The target was tRNA-dihydrouridine synthase from Bacillota, an enzyme that reduces specific uridines in transfer RNA; the chain used here may be only one of its domains. The binder was a helical minibinder of 94 residues. Everything below about structure and binding was computed, not measured, so whether any of these designs really binds is unknown.

Target sequence: MKTYFEKGYIPERPTLQDMVEVMLRHARMMVQYKGEFTGIHEMRKHVAWYTGGYPNSSKLRDEVNHVESMEELEQLLRSWQRHQ

Starting binder sequence: SNSLESLSKEEEIIYAIFKILERFINAAESILNKRKQLKDEKDKKIFKFKLEMLEEMVGFAMKMLKNGLLSAENAIEMAESFKEEIKELYELLQ

Co-folded model of the target and the binder:
Amino acid sequence: MKTYFEKGYIPERPTLQDMVEVMLRHARMMVQYKGEFTGIHEMRKHVAWYTGGYPNSSKLRDEVNHVESMEELEQLLRSWQRHQ
Amino acid sequence: SNSLESLSKEEEIIYAIFKILERFINAAESILNKRKQLKDEKDKKIFKFKLEMLEEMVGFAMKMLKNGLLSAENAIEMAESFKEEIKELYELLQ
């Protein structure tokens, strides 16, 4: 398996999929550690940081500011990835 | 567009900061390994979870910066956020 979340594997040239998986893993950790409200609200900045260099990131940034749950965040990021 | 070989001076400084953060993460892991335990088993699980996540996030940010996928402005903000998370990691060791 080439997932970037196992055994500290970090790809030399990250793909868009790598970035989405890292963001989702980070979000799940934040939710587990700080609770869903705080974790998801803090992830909004992280999403902006990771995606800022990609096309359509302005729209994603606007949409993520309305996300309130882990499920909504995952759906948003997966949809954005598919439309890149 | 910049390649892996062409970081601005500001990007080089930020990359060096990430490397320092990575060293603090590794040192925290080494301290836990030498102690063999924390007072609270729940804290040990939290520590290992934070450690693995921080290793991945810092390493990933470094790769993104090196590949021109992360702006210097965003990298600075990420570094500040990572620094706070690492501080919390060390608090679990106390």
């Amino acid at each position: 398996m080439k997932t970037y979340f196992e055994k500290g594997y970090i790809p030399e040239r990250p793909t868009l999929q790598d970035m989405v998986e890292v963001m989702l893993r980070h979000a799940r950790m934040m939710v587990q550690y700080k609770g869903e409200f705080t974790g998801i609200h803090e992830m909004r900045k992280h999403v902006a940081w990771y995606t800022g260099g990609y096309p359509n990131s302005s729209k994603l940034r606007d949409e993520v500011n309305h996300v309130e749950s882990m499920e909504e965040l995952e759906q948003l990021l997966r949809s954005w990835q598919r439309h890149q | 567009s910049n390649s892996l070989e062409s970081l601005s001076k500001e990007e080089e400084i930020i990359y060096a900061i990430f490397k320092i953060l990575e060293r603090f993460i590794n040192a925290a892991e080494s301290i836990l390994n030498k102690r063999k335990q924390l007072k609270d088993e729940k804290d040990k699980k939290i520590f290992k979870f934070k450690l693995e996540m921080l290793e991945e996030m810092v390493g990933f940010a470094m790769k993104m910066l090196k590949n021109g996928l992360l702006s210097a402005e965003n990298a600075i903000e990420m570094a500040e956020s990572f620094k706070e998370e690492i501080k919390e990691l060390y608090e679990l060791l106390q």

In the modelled complex, the binder met the target mainly through its second and third helices. From helix 2, binder F49, K50 and M53 lay against target M29, while I46 touched target Y33. Further along, binder F60 sat in a largely nonpolar patch made by target P14, M19 and V22, with D18 at its edge. Binder E56 paired its charge with target R25, and binder K63 did the same with target E12. From helix 3, binder N74, E77, M78 and S81 gathered around target W49, and E85 formed a salt bridge with target K34. The surface therefore offered greasy and aromatic patches, with charged residues between them.

Each mutant below was built on the best design so far and compared with it.

**Mutant 1: K63R**

The replacement was K63R, on helix 2 of the binder. Predicted verdict: an equivalent binder, ranked about level with the starting design, which stayed the best design so far. K63 had packed on target I10, E12 and P14 and formed a salt bridge with E12. R63 packed on P11 and P14, hydrogen-bonded to the backbone of E12, and moved its salt bridge to target D18. The whole pose shifted a little. Since both side chains are long and positively charged, a likely reading is that either could satisfy this acidic edge of the target.

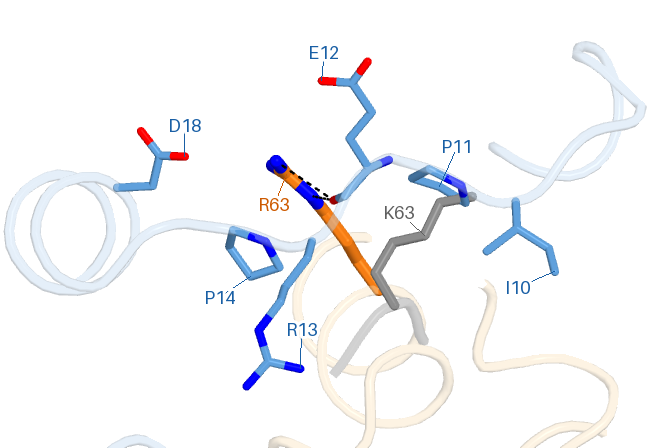
Close-up of K63R, with the old side chain in gray, the new one in orange, and target residues I10, P11, E12, R13, P14 and D18 in blue. Only one of the repeated predictions is pictured each time, with dashes for its possible hydrogen bonds; the text follows the consensus of the predictions, so the two can differ.

**Mutant 2: K50A and E77V**

Two replacements came together: K50A on helix 2 and E77V on helix 3. This mutant was predicted to engage the target far less tightly than the best design so far, and it was set aside. A50 still packed on target M29, as K50 had. V77 still packed on target W49, but the hydrogen bond from E77 to W49 was gone. Loss of that polar contact may have contributed, but the pair cannot be separated, and new contacts elsewhere, such as binder L69 on target P14, did not make up for the change.

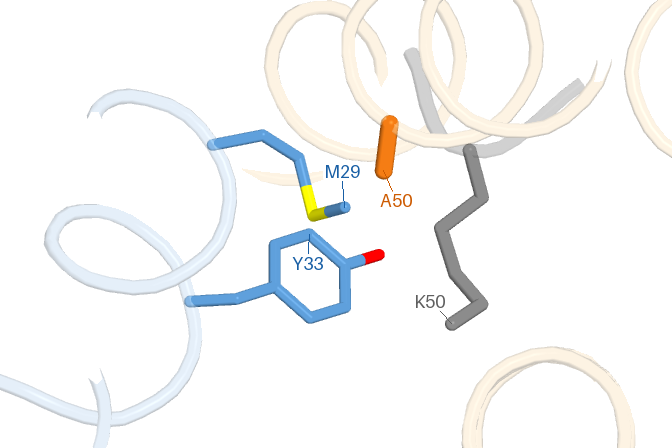
Close-up of K50A, with target residues M29 and Y33 drawn.

**Mutant 3: L70K**

The replacement was L70K, in the loop between helices 2 and 3. The model suggested that it would render the binder much less potent than the best design so far, so L70 was kept. L70 had only grazed target W49, and the mutant's placement on the target was too uncertain for K70's contacts to be read. So slight a contact does not explain so large a predicted loss. One possibility is that the nonpolar leucine mattered to the binder's own fold, where a charged lysine would be less at home.

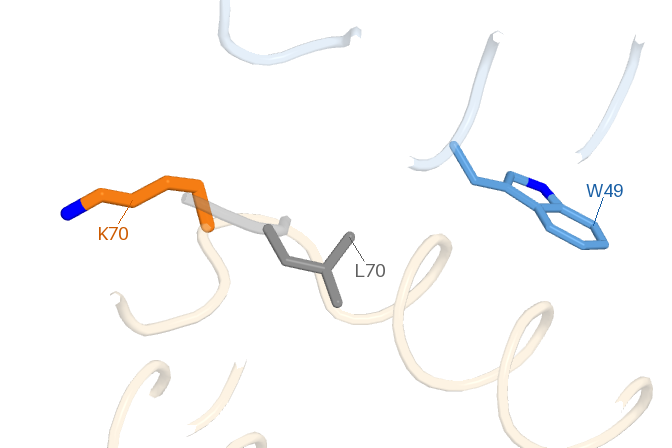
Close-up of L70K, with the variant laid onto the earlier design's pose and target residue W49 drawn.

**Mutant 4: I46N and E55K**

The replacements were I46N and E55K, both on helix 2. In terms of predicted binding, the pair was an improvement over the best design so far, and both were carried forward. I46 had packed on target Y33, whereas N46 only brushed it. Residue 55 had no steady contact with the target before or after. The pose shifted, and binder M53 and M57 now reached target M30, while E56 packed on M29. The gain may therefore owe more to this resettling than to the new side chains' own contacts, but neither replacement was tested alone.

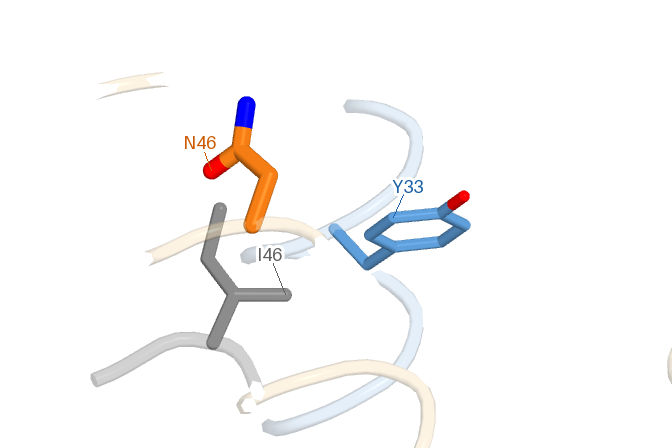
Close-up of I46N, with target residue Y33 drawn.

**Mutant 5: E77Q and M78K**

Here E77Q and M78K changed two neighbors on helix 3. Against the best design so far, the predicted advantage lay heavily with the latter, and the mutant was dropped. E77 had hydrogen-bonded to target W49 and packed on it; Q77 held no steady contact. M78 had packed on target W49 and Y50. K78 kept only the W49 packing, though it gained hydrogen bonds to the backbone of W49, Y50 and G52. A plausible reading is that a charged side chain suited this aromatic patch less well than nonpolar methionine, and that the added hydrogen bonds did not repay the difference. The loss of E77 may have mattered as well.

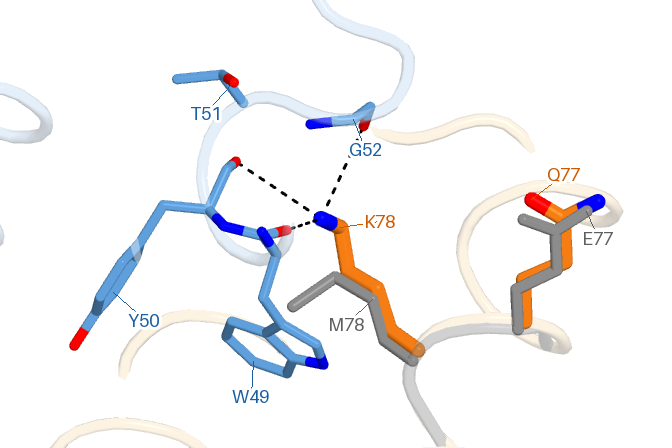
Close-up of E77Q and M78K, with the old binder laid onto the new pose and target residues W49, Y50, T51 and G52 drawn.

**Mutant 6: F60S and N67D**

The replacements were F60S and N67D, both on helix 2. The mutant's predicted grip on the target was far looser than before, and neither change was kept. F60 had filled the patch formed by target P14, M19, V22 and Y50. N67 had packed on target R13 and P14, with its backbone hydrogen-bonded to R13. No reliable placement emerged for the mutant, so its new contacts cannot be described. Small, polar serine would be expected to fill a greasy patch poorly, though N67D may share the blame.

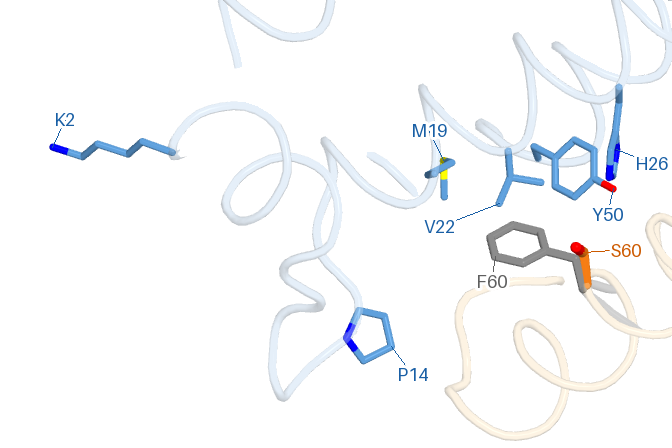
Close-up of F60S, with target residues K2, P14, M19, V22, H26 and Y50 drawn.

**Mutant 7: M53V**

The single replacement was M53V, in the middle of helix 2. Predicted verdict: an improved binder, so V53 joined N46 and K55 in the best design so far. M53 had packed on target M29 and M30; V53 packed on R25 and M29. The pose shifted, and the backbones of binder N46 and F47 now hydrogen-bonded to target Y33. Some packing was lost, including that of F49 on Y33 and M57 on M30. The shorter side chain may have let the helix settle into a better position, and here the credit does belong to one replacement.

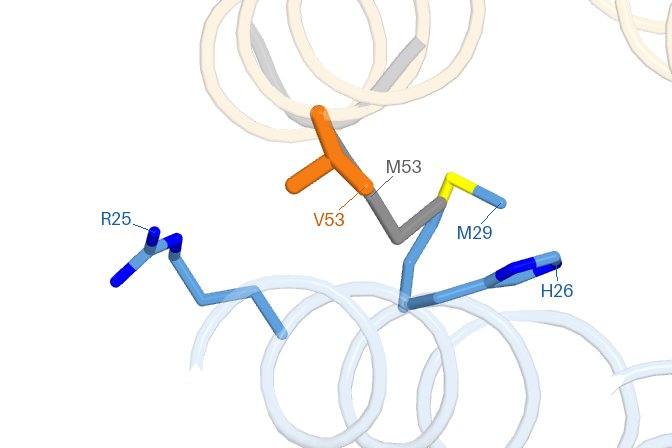
Close-up of M53V, with the old binder laid onto the new pose and target residues R25, H26 and M29 drawn.

**Mutant 8: E77M and E85N**

The replacements were E77M and E85N, both on helix 3. The computation had this mutant engaging the target far less tightly than the best design so far, and it was not kept. M77 packed on target W49, just as E77 had. E85 had formed a salt bridge with target K34, though it also lay near the like-charged E42; N85 merely skimmed target M29 and M30. Losing the attraction to K34 is a reasonable suspect, since asparagine carries no charge, but the two changes were not separated.

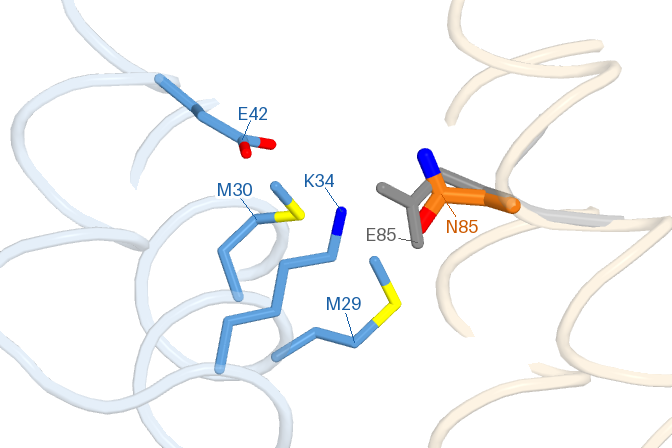
Close-up of E85N, with target residues M29, M30, K34 and E42 drawn.

**Mutant 9: M57A and F60L**

The replacements were M57A and F60L, one helical turn apart on helix 2. They were predicted to render the binder more potent than the best design so far, and both were carried forward. M57 had packed on target H26 and M29, while A57 made only light contact with V22, H26 and Y50. L60 kept the packing of F60 on P14, M19, V22 and Y50, giving up only D18. Elsewhere, binder E52 gained a salt bridge with target R25, and M64 reached M19. Smaller nonpolar side chains may have let the helix fit more comfortably, though the pair must share the credit.

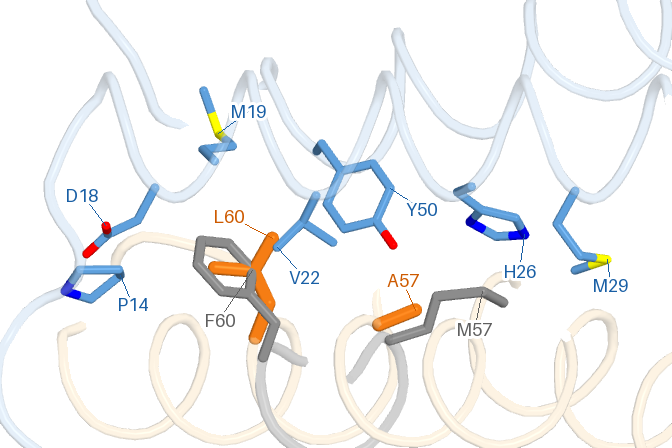
Close-up of M57A and F60L, with target residues P14, D18, M19, V22, H26, M29 and Y50 drawn.

**Mutant 10: S71P**

The replacement was S71P, in the loop after helix 2. In terms of predicted binding, it was roughly neither a gain nor a loss, and the best design so far stood. S71 had made no steady contact with the target, whereas P71 packed on target G52 and G53. Glycine has no side chain to pack against, which may be why the extra contact brought no visible benefit.

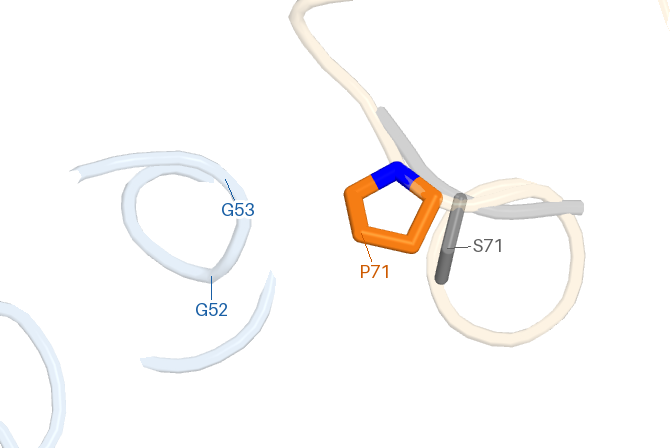
Close-up of S71P, with target residues G52 and G53 drawn.

**Mutant 11: V53Y and L60W**

The replacements V53Y and L60W put two large aromatic residues on helix 2. Set against the best design so far, the mutant was predicted to be at a large disadvantage, and it was dropped. Y53 gained a hydrogen bond to target H46 but lost the packing of V53 on R25 and M29. W60 reached I10, P11 and D18 but no longer packed on M19 or Y50. The pose moved, and the backbone hydrogen bonds from binder N46 and F47 to target Y33 disappeared. Excess bulk is the likeliest explanation, without showing which residue did more harm.

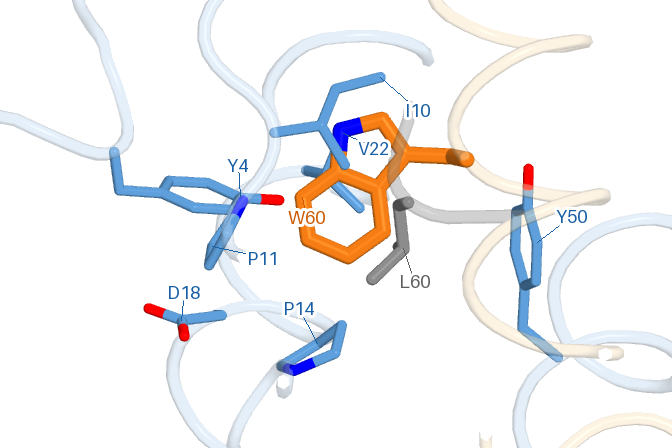
Close-up of L60W, with target residues Y4, I10, P11, P14, D18, V22 and Y50 drawn.

**Mutant 12: N46T**

The replacement was N46T, near the start of helix 2. The mutant's grip on the target was predicted to be about as tight as before, and N46 was retained. The backbone of N46 had hydrogen-bonded to target Y33; T46 lost that bond and only grazed Q32. Both side chains are small and polar, so the position may simply be undemanding.

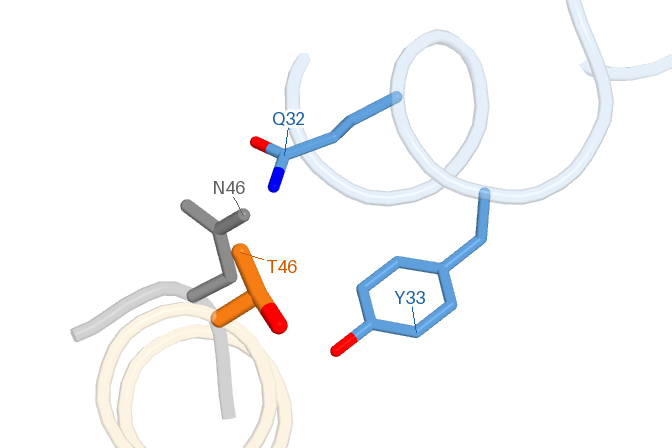
Close-up of N46T, with target residues Q32 and Y33 drawn.

**Mutant 13: E56W and N67D**

The replacements were E56W and N67D, both on helix 2. Predicted verdict: a severely impaired binder, and neither change was kept. E56 had packed on target R25 and formed a salt bridge with it, while N67 had packed on R13. The mutant could not be placed reliably, so the new contacts are unknown. Tryptophan cannot supply the negative charge that had faced R25, which is a likely part of the loss; N67D could be another.

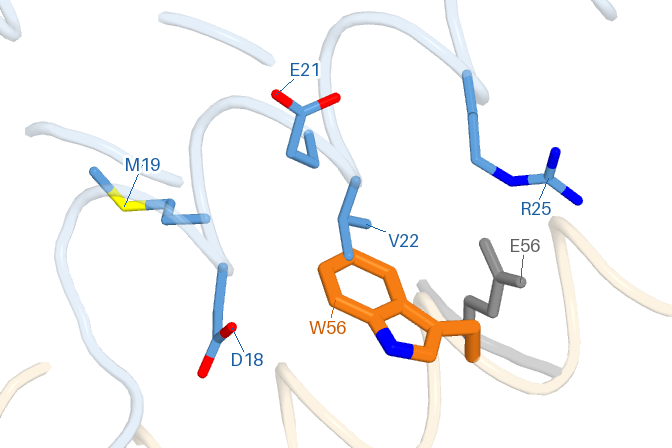
Close-up of E56W, with the variant laid onto the earlier design's pose and target residues D18, M19, E21, V22 and R25 drawn.

**Mutant 14: L69Q**

The replacement was L69Q, in the loop after helix 2. By prediction, this mutant engaged the target about as tightly as the best design so far, which was left unchanged. L69 had packed on target P14; Q69 instead hydrogen-bonded to Y54. Binder F49 lost its packing on Q32, and N67 lost its packing on R13. A polar contact seems to have stood in for a nonpolar one at this loop position.

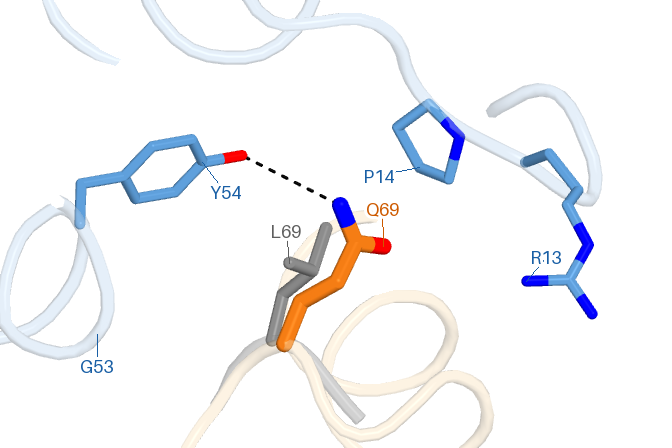
Close-up of L69Q, with target residues R13, P14, G53 and Y54 drawn.

**Mutant 15: E52K**

The replacement was E52K, on helix 2. It was predicted to render the binder less potent than the best design so far, and E52 stayed. E52 had formed a salt bridge with target R25; K52 made no steady contact, and neighboring E56 stopped packing on R25. Binder K66 did gain packing on P11. Exchanging a negative charge for a positive one near an arginine is a plausible source of the loss.

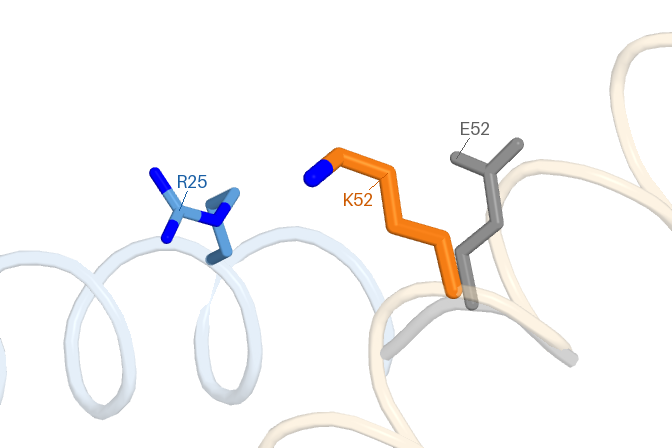
Close-up of E52K, with target residue R25 drawn.

**Mutant 16: L60F and K63E**

The replacements were L60F and K63E, both on helix 2. In terms of predicted binding, the pair was a long step backward from the best design so far, and it was rejected. F60 held all the contacts of L60 and added D18. K63 had packed on target P11 and P14, whereas E63 barely met E12 and P14. The backbone hydrogen bonds to target Y33 were also lost. Placing a negative charge close to E12 may well have hurt, although L60F was not tested separately.

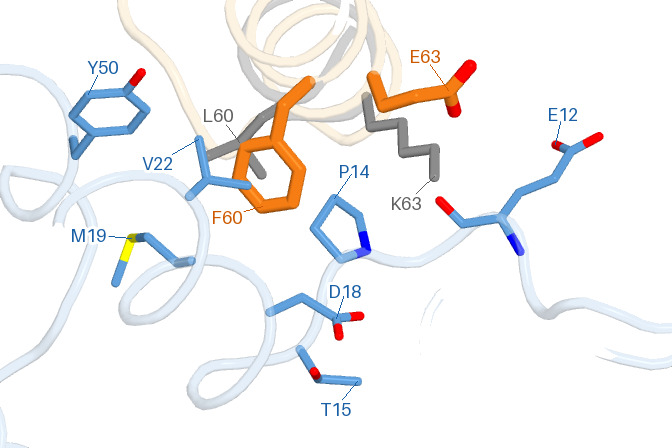
Close-up of L60F and K63E, with target residues E12, P14, T15, D18, M19, V22 and Y50 drawn.

**Mutant 17: F49E and E52K**

The replacements were F49E and E52K, both on helix 2. Compared with the best design so far, the prediction was close to a tie, and neither change was adopted. F49 had packed on target R28, M29 and Q32, and E52 had paired with R25; both new residues lacked steady contacts. In partial exchange, the backbone of A57 hydrogen-bonded to Y50, and N67 hydrogen-bonded to the backbone of P11. The contacts do not clearly explain why E52K looked harmless here but costly alone.

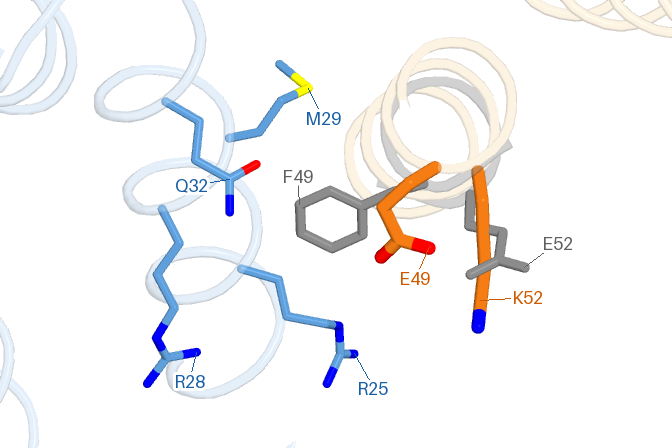
Close-up of F49E and E52K, with target residues R25, R28, M29 and Q32 drawn.

**Mutant 18: F49Y and L60V**

The replacements were F49Y and L60V, both on helix 2. The predicted grip on the target was looser than before, so F49 and L60 remained. Y49 kept only M29 of the three residues F49 had touched. V60 kept V22 and Y50 but lost P14 and M19. The salt bridge from E52 to R25 and the backbone hydrogen bonds to Y33 vanished too. Valine may be too short to fill the patch that leucine covered, though F49Y may have contributed.

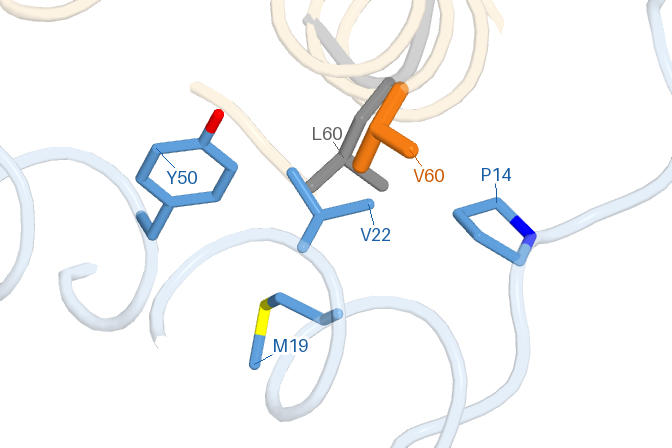
Close-up of L60V, with target residues P14, M19, V22 and Y50 drawn.

**The best design and its lessons**

The best design overall was the mutant that added M57A and F60L to I46N, E55K and M53V. It was predicted to bind far better than the starting design.

Best binder sequence: SNSLESLSKEEEIIYAIFKILERFINAAESILNKRKQLKDEKDKKNFKFKLEVLKEAVGLAMKMLKNGLLSAENAIEMAESFKEEIKELYELLQ

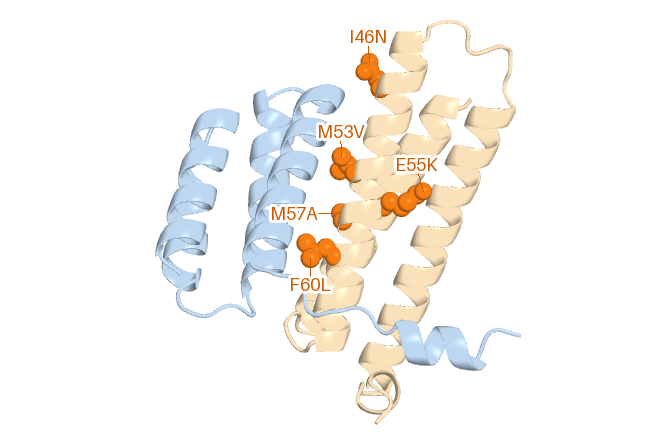
The whole final complex, with the target in pale blue, the binder in pale orange, and the side chains that differ from the start shown as orange spheres.

The predictions favor a binder that lays one helix along target M29, R25, V22, M19 and P14, and a second against W49. Position 60 sits in the greasy patch and appears to want a nonpolar side chain of middling size. Leucine served best, while serine, tryptophan and valine all appeared in weaker mutants, each alongside another change. Phenylalanine was workable in earlier designs. At position 53, valine was favored over methionine on its own evidence, and tyrosine appeared only in a much weaker pair. Alanine at 57 was part of a successful pair.

Charge should complement the target. Glutamates at 52 and 56 face R25, although the case for E52 is softened by its near-tie when F49E was also present. Position 63 seems to want a positive charge near E12 and D18: lysine and arginine ranked alike, and glutamate appeared in a much weaker pair. On helix 3, M78 suits the aromatic surface of W49 and Y50, and E77 is best left alone, since every mutant that changed it ranked far lower, though never by that change alone. The same caution applies to N67, whose change to aspartate twice accompanied a large loss.

Other positions look more forgiving. Asparagine and threonine were equivalent at 46, as were leucine and glutamine at 69, and serine and proline at 71. Position 70 is the warning: it scarcely touched the target, yet lysine there was predicted to be very costly. What to avoid, then, is oversized residues along the middle of helix 2, charges that match the target's own, and the assumption that a residue with few contacts is free to change.